# Reading nanobody substitutions against peptidase Vpr

The target was peptidase Vpr from Bacillaceae, represented by a sequence that may cover just one of its domains.

Target sequence: MSTIYIDPAINMKTDQMITIIIHFKTQPAHAAVAIAKSCGNPLSLEEAKQEVEASHLRFQNDIQKLLGDVGVAFKINHTYKTVFNGVSLSLPGNVITELIKSSEIAAIYANKEYKLDLPFVQF

The binder was a nanobody, with three binding loops (CDR1, CDR2 and CDR3) on a framework.

Starting design: QVQLVESGGGLVQPGGSLRLSCAASRSISSFIYMGWYRQAPGKERESVASHIGSSSIDYADSVKGRFTISRDNAKNTVYLQMNSLKPEDTAVYYCTTLSPDSENDSWGQGTQVTVSS

Predicted complex (target, then binder):
Amino acid sequence: MSTIYIDPAINMKTDQMITIIIHFKTQPAHAAVAIAKSCGNPLSLEEAKQEVEASHLRFQNDIQKLLGDVGVAFKINHTYKTVFNGVSLSLPGNVITELIKSSEIAAIYANKEYKLDLPFVQF
Amino acid sequence: QVQLVESGGGLVQPGGSLRLSCAASRSISSFIYMGWYRQAPGKERESVASHIGSSSIDYADSVKGRFTISRDNAKNTVYLQMNSLKPEDTAVYYCTTLSPDSENDSWGQGTQVTVSS
């Protein structure tokens, strides 16, 4: 069963633009190399970095189809490709559920700049 | 740009404990990633512990059950509690963070941990 964590602090009912953090399923390059080595299937760092780049292309295709092609406004604010593989994305809160259809998304986090000071997941 | 300063390293006997601290130059409450890497001589830098977003805490298999990452947002500090230390834990430990407004992670200067009898 595929499960996508969505931070419960995210307002998914608003029609206003909000900013969320998308955590990709594809591992950051150093983590991917470590996992591959432990599984006996060596992966070079260069190959792992190429997989990170490919994951961003797959995500961009996903959101073009899910949002762009149907006229929903969105903006990728930042791309993260080092210790964290993902993006910062602004979109209307009430269309976030469409992102569940993307094969690249592992988790969706709130932008914490407006949240309580919580160092770990608490509800 | 955030500056990170690690402290708490030192020489400790096998089975001992250390707590590493990483003081950040600004608020960490919005940071996407906060974590610890280590690098032993002649080896690649490896992730030890990470806290990602609101839900994900991950540990290297070699440290699970022995190391605990935590943070204190009021003090802008990230911690690594290291228990049951082993000689193979000997390395320079680096704090690293990623804020949502930067595409580049920040790194501290590192702190040496030596586990030896």

Residues are numbered sequentially along each chain, not by an antibody scheme. The target's site combined strand residues, including I21, H23, H78, T79, Y80 and Y109, with loop residues such as Y5, V83 and F84. It offered aromatic and aliphatic surfaces for packing, alongside polar groups for hydrogen bonding.

Every structure and binding effect described here was predicted by computation, not measured. Each mutant was made from, and compared with, the best design so far, called the incumbent.

## E103D

E103D, in CDR3, reduced predicted binding. The glutamate had rested against target H78 and T79 and hydrogen-bonded to the T79 backbone. Aspartate, one carbon shorter, kept that bond and added one to H78, but lost the T79 packing as the binder shifted. These mixed changes did not clearly explain the decline.

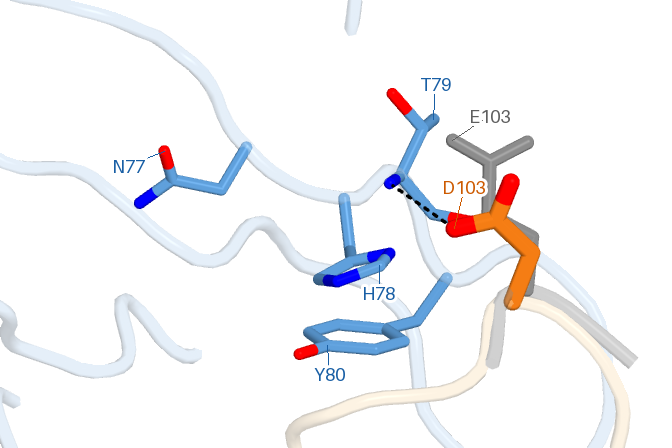
Binder E103D is shown with the old side chain gray, the new one orange, and target N77, H78, T79 and Y80 blue. Each close-up shows one of several predicted models, with close polar atoms joined by dashes; some don't hold up in repeat predictions, and the text doesn't count them.

## E103P

With E103P, computed binding also went down. Proline only grazed target H78, T79 and Y80, and its ring offered no hydrogen-bonding group for the T79 backbone, a plausible reason for the loss. The starting design remained the incumbent.

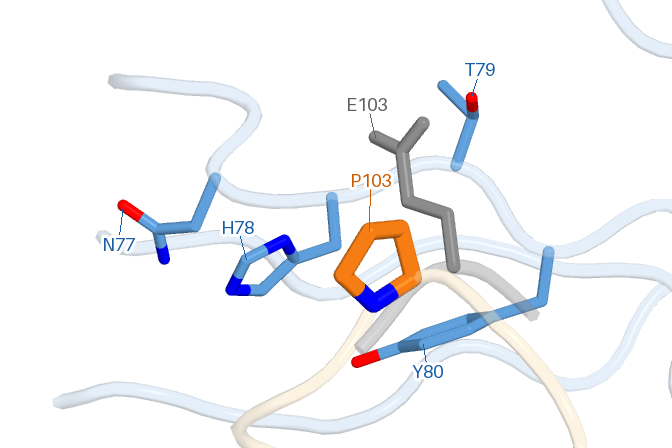
Binder E103P is shown beside target N77, H78, T79 and Y80.

## G53R

G53R, in CDR2, improved predicted binding. Glycine had scarcely reached target Y109, whereas arginine lay against it and hydrogen-bonded to the backbone of target A110 and N111. A long side chain tipped with hydrogen-bond donors probably suited this pairing of an aromatic ring and accessible backbone. This mutant became the incumbent.

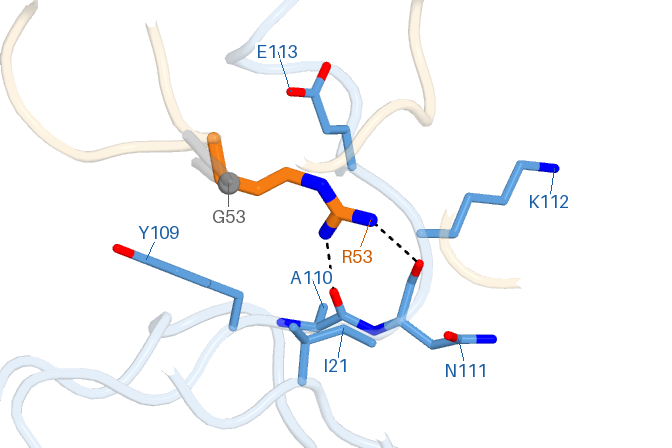
Binder G53R is shown with target Y109, A110, N111 and their neighbours.

## S30N and L98Q

When S30N in CDR1 was combined with L98Q in CDR3, computed binding went up. Serine had only brushed target E113, but the longer asparagine hydrogen-bonded to its backbone and leaned on target K112. Glutamine preserved leucine's contacts with target Y80 and F84.

The binder also moved, and target E113 gained a salt bridge with binder R53 and hydrogen bonds with binder S54. This polar network may have driven the gain, though neither substitution was tested alone. Both were carried forward.

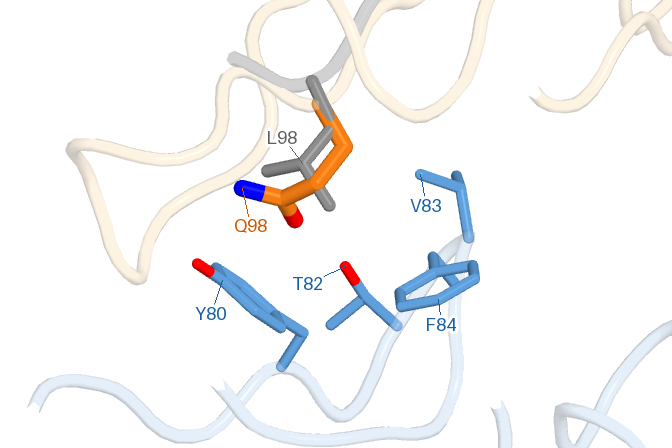
Binder L98Q is shown beside target Y80, T82, V83 and F84.

## Y33F and S54Y

Pairing Y33F in CDR1 with S54Y in CDR2 reduced predicted binding. Phenylalanine kept the contact with target V83. The new tyrosine reached target Y5, D7 and Y109 and hydrogen-bonded to D7, but target E113 lost its bonds to the old serine and its salt bridge with binder R53. That exchange may have been unfavorable, although a cost from Y33F could not be excluded.

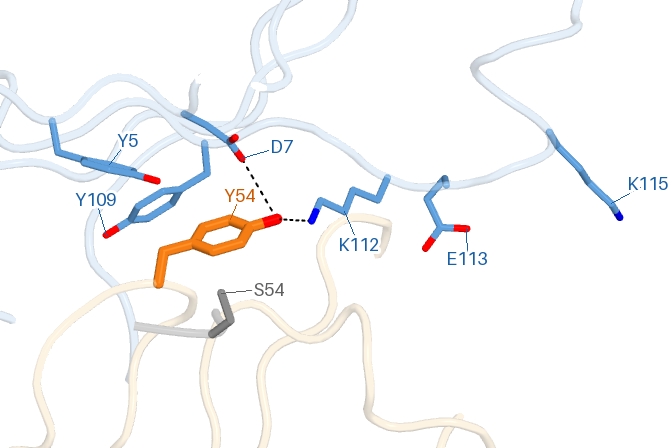
Binder S54Y is shown among target residues including Y5, D7, Y109 and E113.

## F31L and E103D

F31L in CDR1, together with E103D, improved predicted binding. Phenylalanine had made no lasting contact, while leucine hydrogen-bonded through its own backbone to target E113, suggesting an effect on loop shape. Aspartate again bonded to target H78 and the T79 backbone. Target E113 switched its salt bridge from binder R53 to framework R71 and lost its bonds to binder S54.

Since E103D alone had been unfavorable earlier, either F31L outweighed it or the altered surroundings suited aspartate better. Both substitutions entered the incumbent.

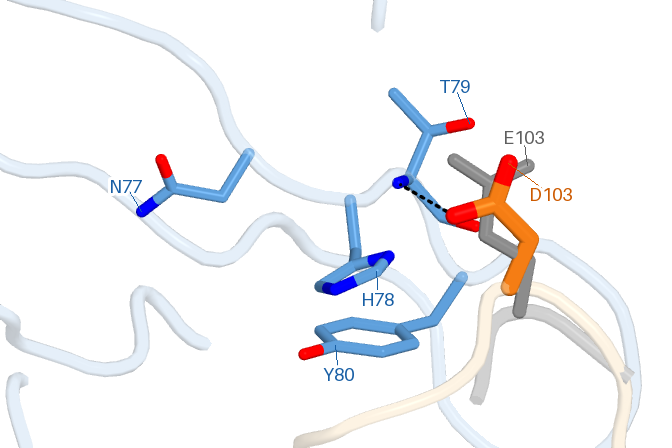
Binder E103D is shown next to target N77, H78, T79 and Y80.

## L31G

L31G sharply reduced predicted binding. The backbone bond to target E113 disappeared, the binder shifted, and neighbouring binder N30 lost its own bond to E113. Glycine has the same backbone bonding groups as leucine, so its greater flexibility may have unsettled CDR1.

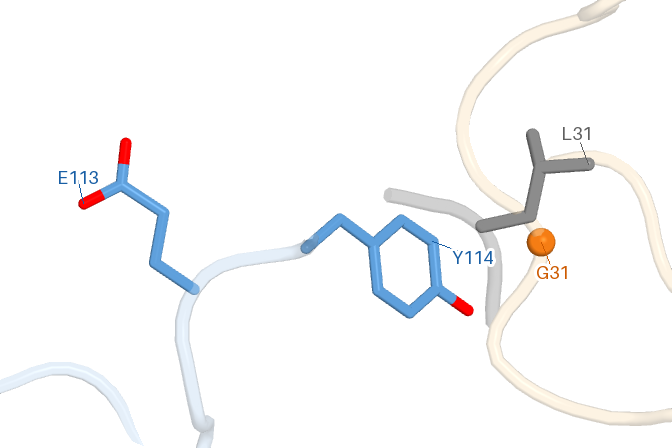
Binder L31G is shown beside target E113 and Y114.

## S29L and T96N

With S29L in CDR1 and T96N in CDR3, computed binding went down steeply. Serine had been at the fringe of target E113, and threonine had sat against target V83. The mutant could not be placed reliably on the target, so no new contacts were available to explain the loss.

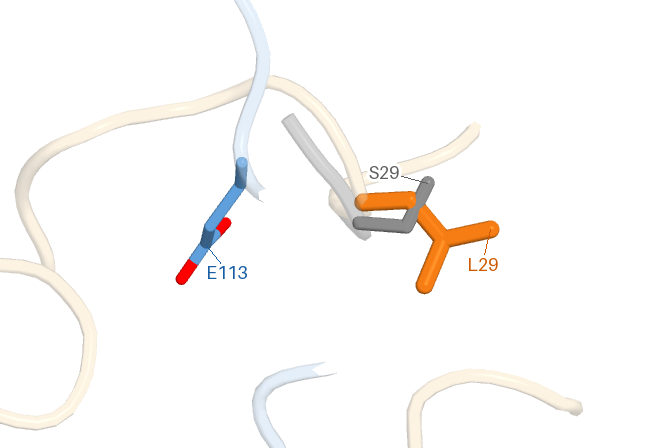
Binder S29L, laid onto the earlier design's pose, is shown near target E113.

## Y33V and D105N

Y33V combined with D105N in CDR3 greatly reduced predicted binding. Both original residues had touched target V83, and the aspartate also met target T82. Removing a ring and a charge may have disturbed this patch, but the modelled arrangement was too uncertain to tell.

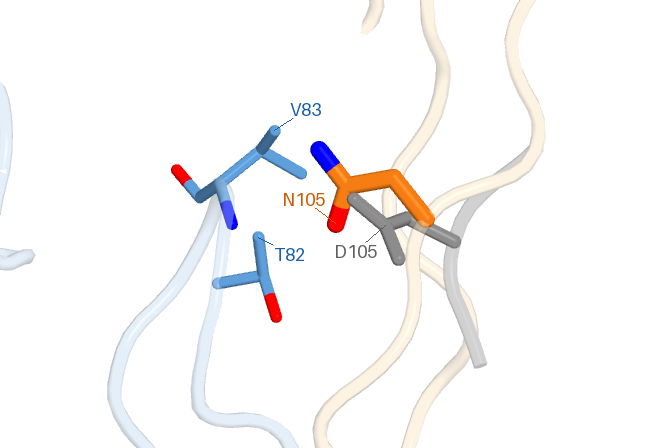
Binder D105N, superimposed on the earlier design's pose, is shown with target T82 and V83.

## I28R and Y33R

Two CDR1 substitutions, I28R and Y33R, lowered computed binding. Binder position 28 stayed peripheral, while R33 kept the contact with target V83 and added a hydrogen bond to its backbone. Elsewhere, binder R71 lost its salt bridge to target E113 and binder S54 left target Y5, losses that may have outweighed the new contacts.

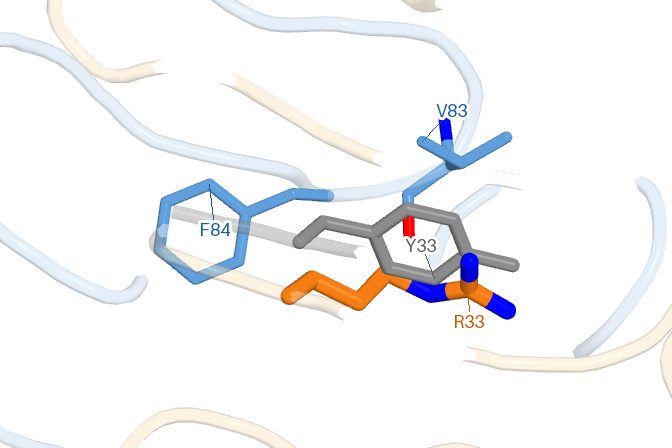
Binder Y33R is shown beside target V83 and F84.

## I32Y and P100T

I32Y in CDR1 and P100T in CDR3 together reduced predicted binding by a wide margin. Isoleucine had nestled among target I21, Y80 and F84. Tyrosine gave up Y80 while reaching target H23 and Y114. Threonine kept proline's backbone bond to target Y80 and added contacts with target I21 and N111.

Despite these additions, the binder moved, pulling its I52 off target H23 and Y109 and breaking its N30 bond to target E113. Either tyrosine's bulk or the loss of proline's rigidity could have been responsible.

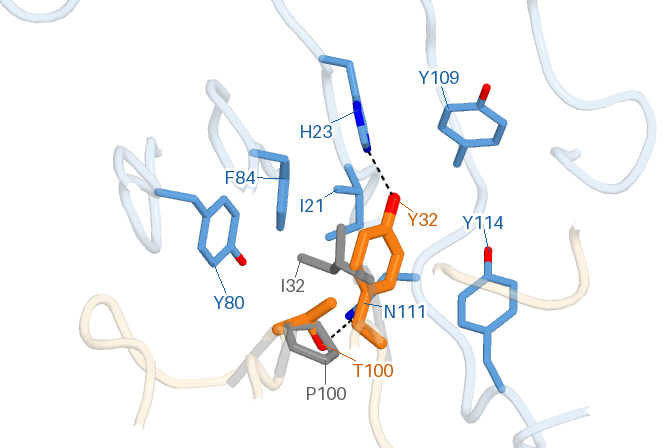
Binder I32Y and P100T are shown with target I21, H23, Y80, F84, Y109, N111 and Y114.

## D103L

After D103L, computed binding went down sharply. Leucine could not reproduce aspartate's hydrogen bonds to target H78 and T79, and it settled against target K81 in a rearranged complex. Binder R53 also came away from target Y109. The aspartate thus seemed to help hold the whole binder in place.

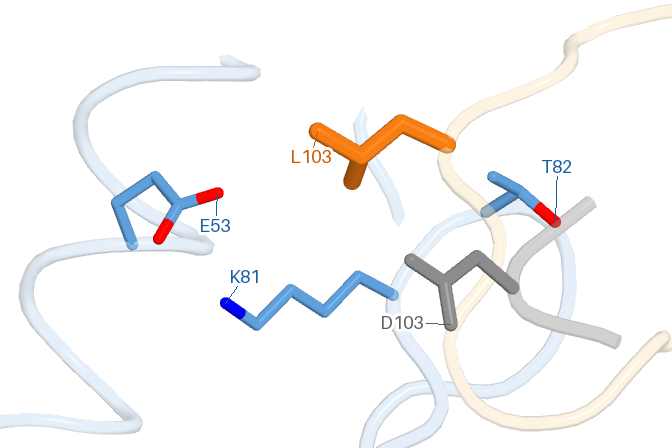
Binder D103L is shown near target E53, K81 and T82, with the old binder laid onto the new pose.

## Y33V and Q98R

The mutant carrying Y33V and Q98R had greatly reduced predicted binding. Valine still met target V83, and arginine still met target Y80. The losses lay further along CDR3, where binder D101 lost its backbone bond to target H78, and binder D103 lost its packing against H78 and its bond to target T79. Either substitution may have displaced that loop.

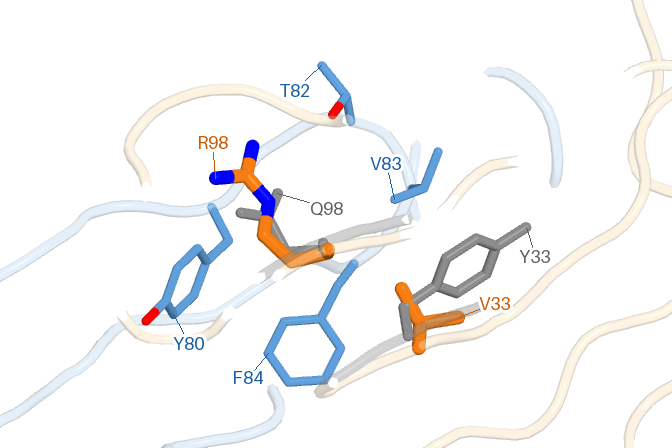
Binder Q98R and Y33V are shown with target Y80, T82, V83 and F84.

## R53G

R53G, which restored the starting residue, sent computed binding steeply down. Arginine had lain against target Y109 and E113 and bonded to the A110 and N111 backbone. Glycine merely skimmed A110, and the binder changed position. Together with the earlier gain from G53R, this pointed to arginine as an anchor.

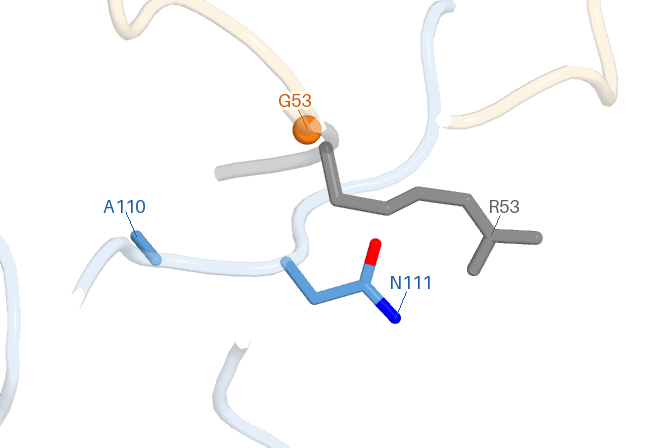
Binder R53G is shown near target A110 and N111, with the old binder laid onto the new pose.

## S54W

S54W strongly reduced predicted binding. Serine had sat against target Y5, while tryptophan reached target I21 and Y109 instead. The binder shifted, and its I52 and R53 both lost Y109. The large ring apparently competed for a surface that its neighbours already used.

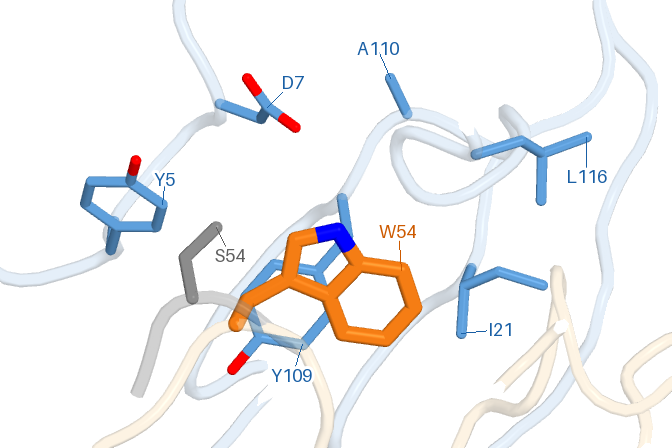
Binder S54W is shown among target residues including Y5, I21 and Y109.

## Y33F and R53G

With Y33F and R53G together, computed binding fell a long way. Phenylalanine touched target F84 as well as V83, but glycine lost arginine's packing and hydrogen bonds. In the shifted complex, binder S54 bonded to the backbone of target A110 without making up the difference. R53G alone had caused a large drop, and Y33F did not rescue it.

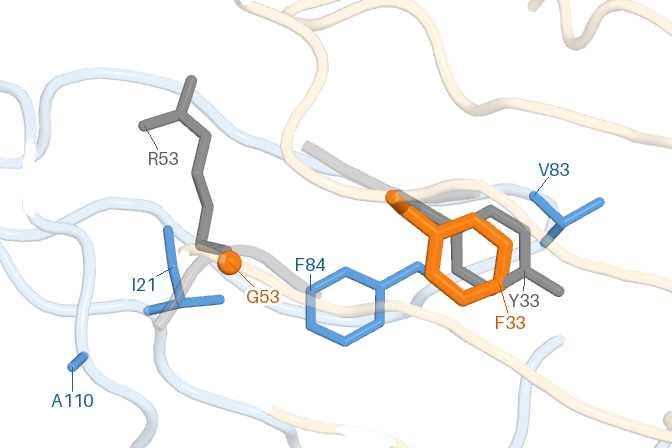
Binder R53G and Y33F are shown near target I21, V83, F84 and A110, with the old binder laid onto the new pose.

## Y33L and D103Y

Y33L paired with D103Y greatly reduced predicted binding. The substitutions removed the ring beside target V83 and the carboxylate that had bonded to target H78 and T79. No dependable model of the complex emerged, leaving the cause unresolved, and the incumbent stood.

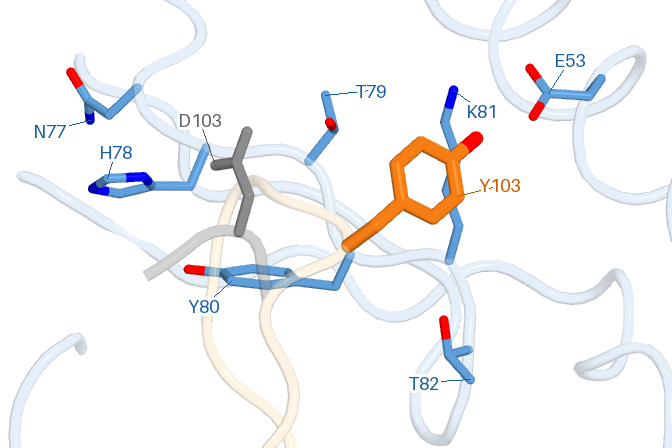
Binder D103Y, laid onto the earlier design's pose, is shown near target H78, T79, Y80 and their neighbours.

## The final design

The best design overall carried S30N, F31L, G53R, L98Q and E103D. Its predicted binding was greatly improved over the start, and its interface was modelled with confidence.

Final sequence: QVQLVESGGGLVQPGGSLRLSCAASRSISNLIYMGWYRQAPGKERESVASHIRSSSIDYADSVKGRFTISRDNAKNTVYLQMNSLKPEDTAVYYCTTQSPDSDNDSWGQGTQVTVSS

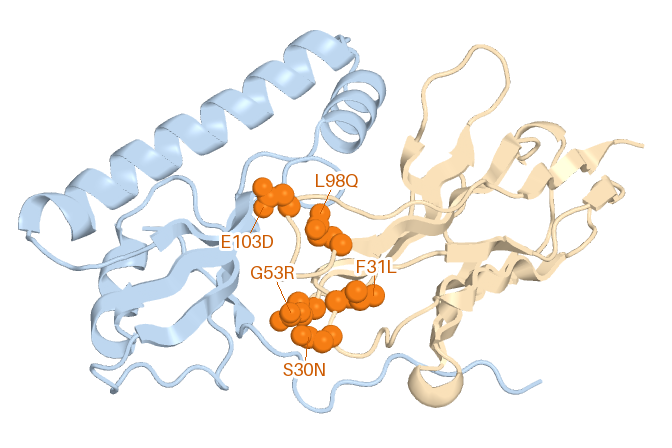
The whole final complex is shown with the target pale blue, the binder pale orange, and side chains that differ from the start as orange spheres.

## What this target wants from a binder

The predictions most clearly favored arginine at binder position 53, long enough to lie along target Y109 and bond to the backbone beyond it. At binder position 103 they favored an acidic side chain facing target H78 and T79, with no clear general preference between aspartate and glutamate. Binder N30, L31 and R71 engaged target E113, and the N30 bond vanished in many of the large declines.

The target's hydrophobic surface was covered by binder I32 and I52, with binder Y33, Y37, T96, D105 and W107 around target V83, and binder Q98 and P100 at target Y80. Every mutant that replaced Y33 fared worse, but each carried a second substitution, so the case for tyrosine remained tentative.

The predictions argued against glycine at binder positions 31 and 53, proline or leucine at 103, and tryptophan, possibly also tyrosine, in place of the small serine at 54. More broadly, they favored side chains that added hydrogen bonds at the target's backbone while leaving the existing anchors in place.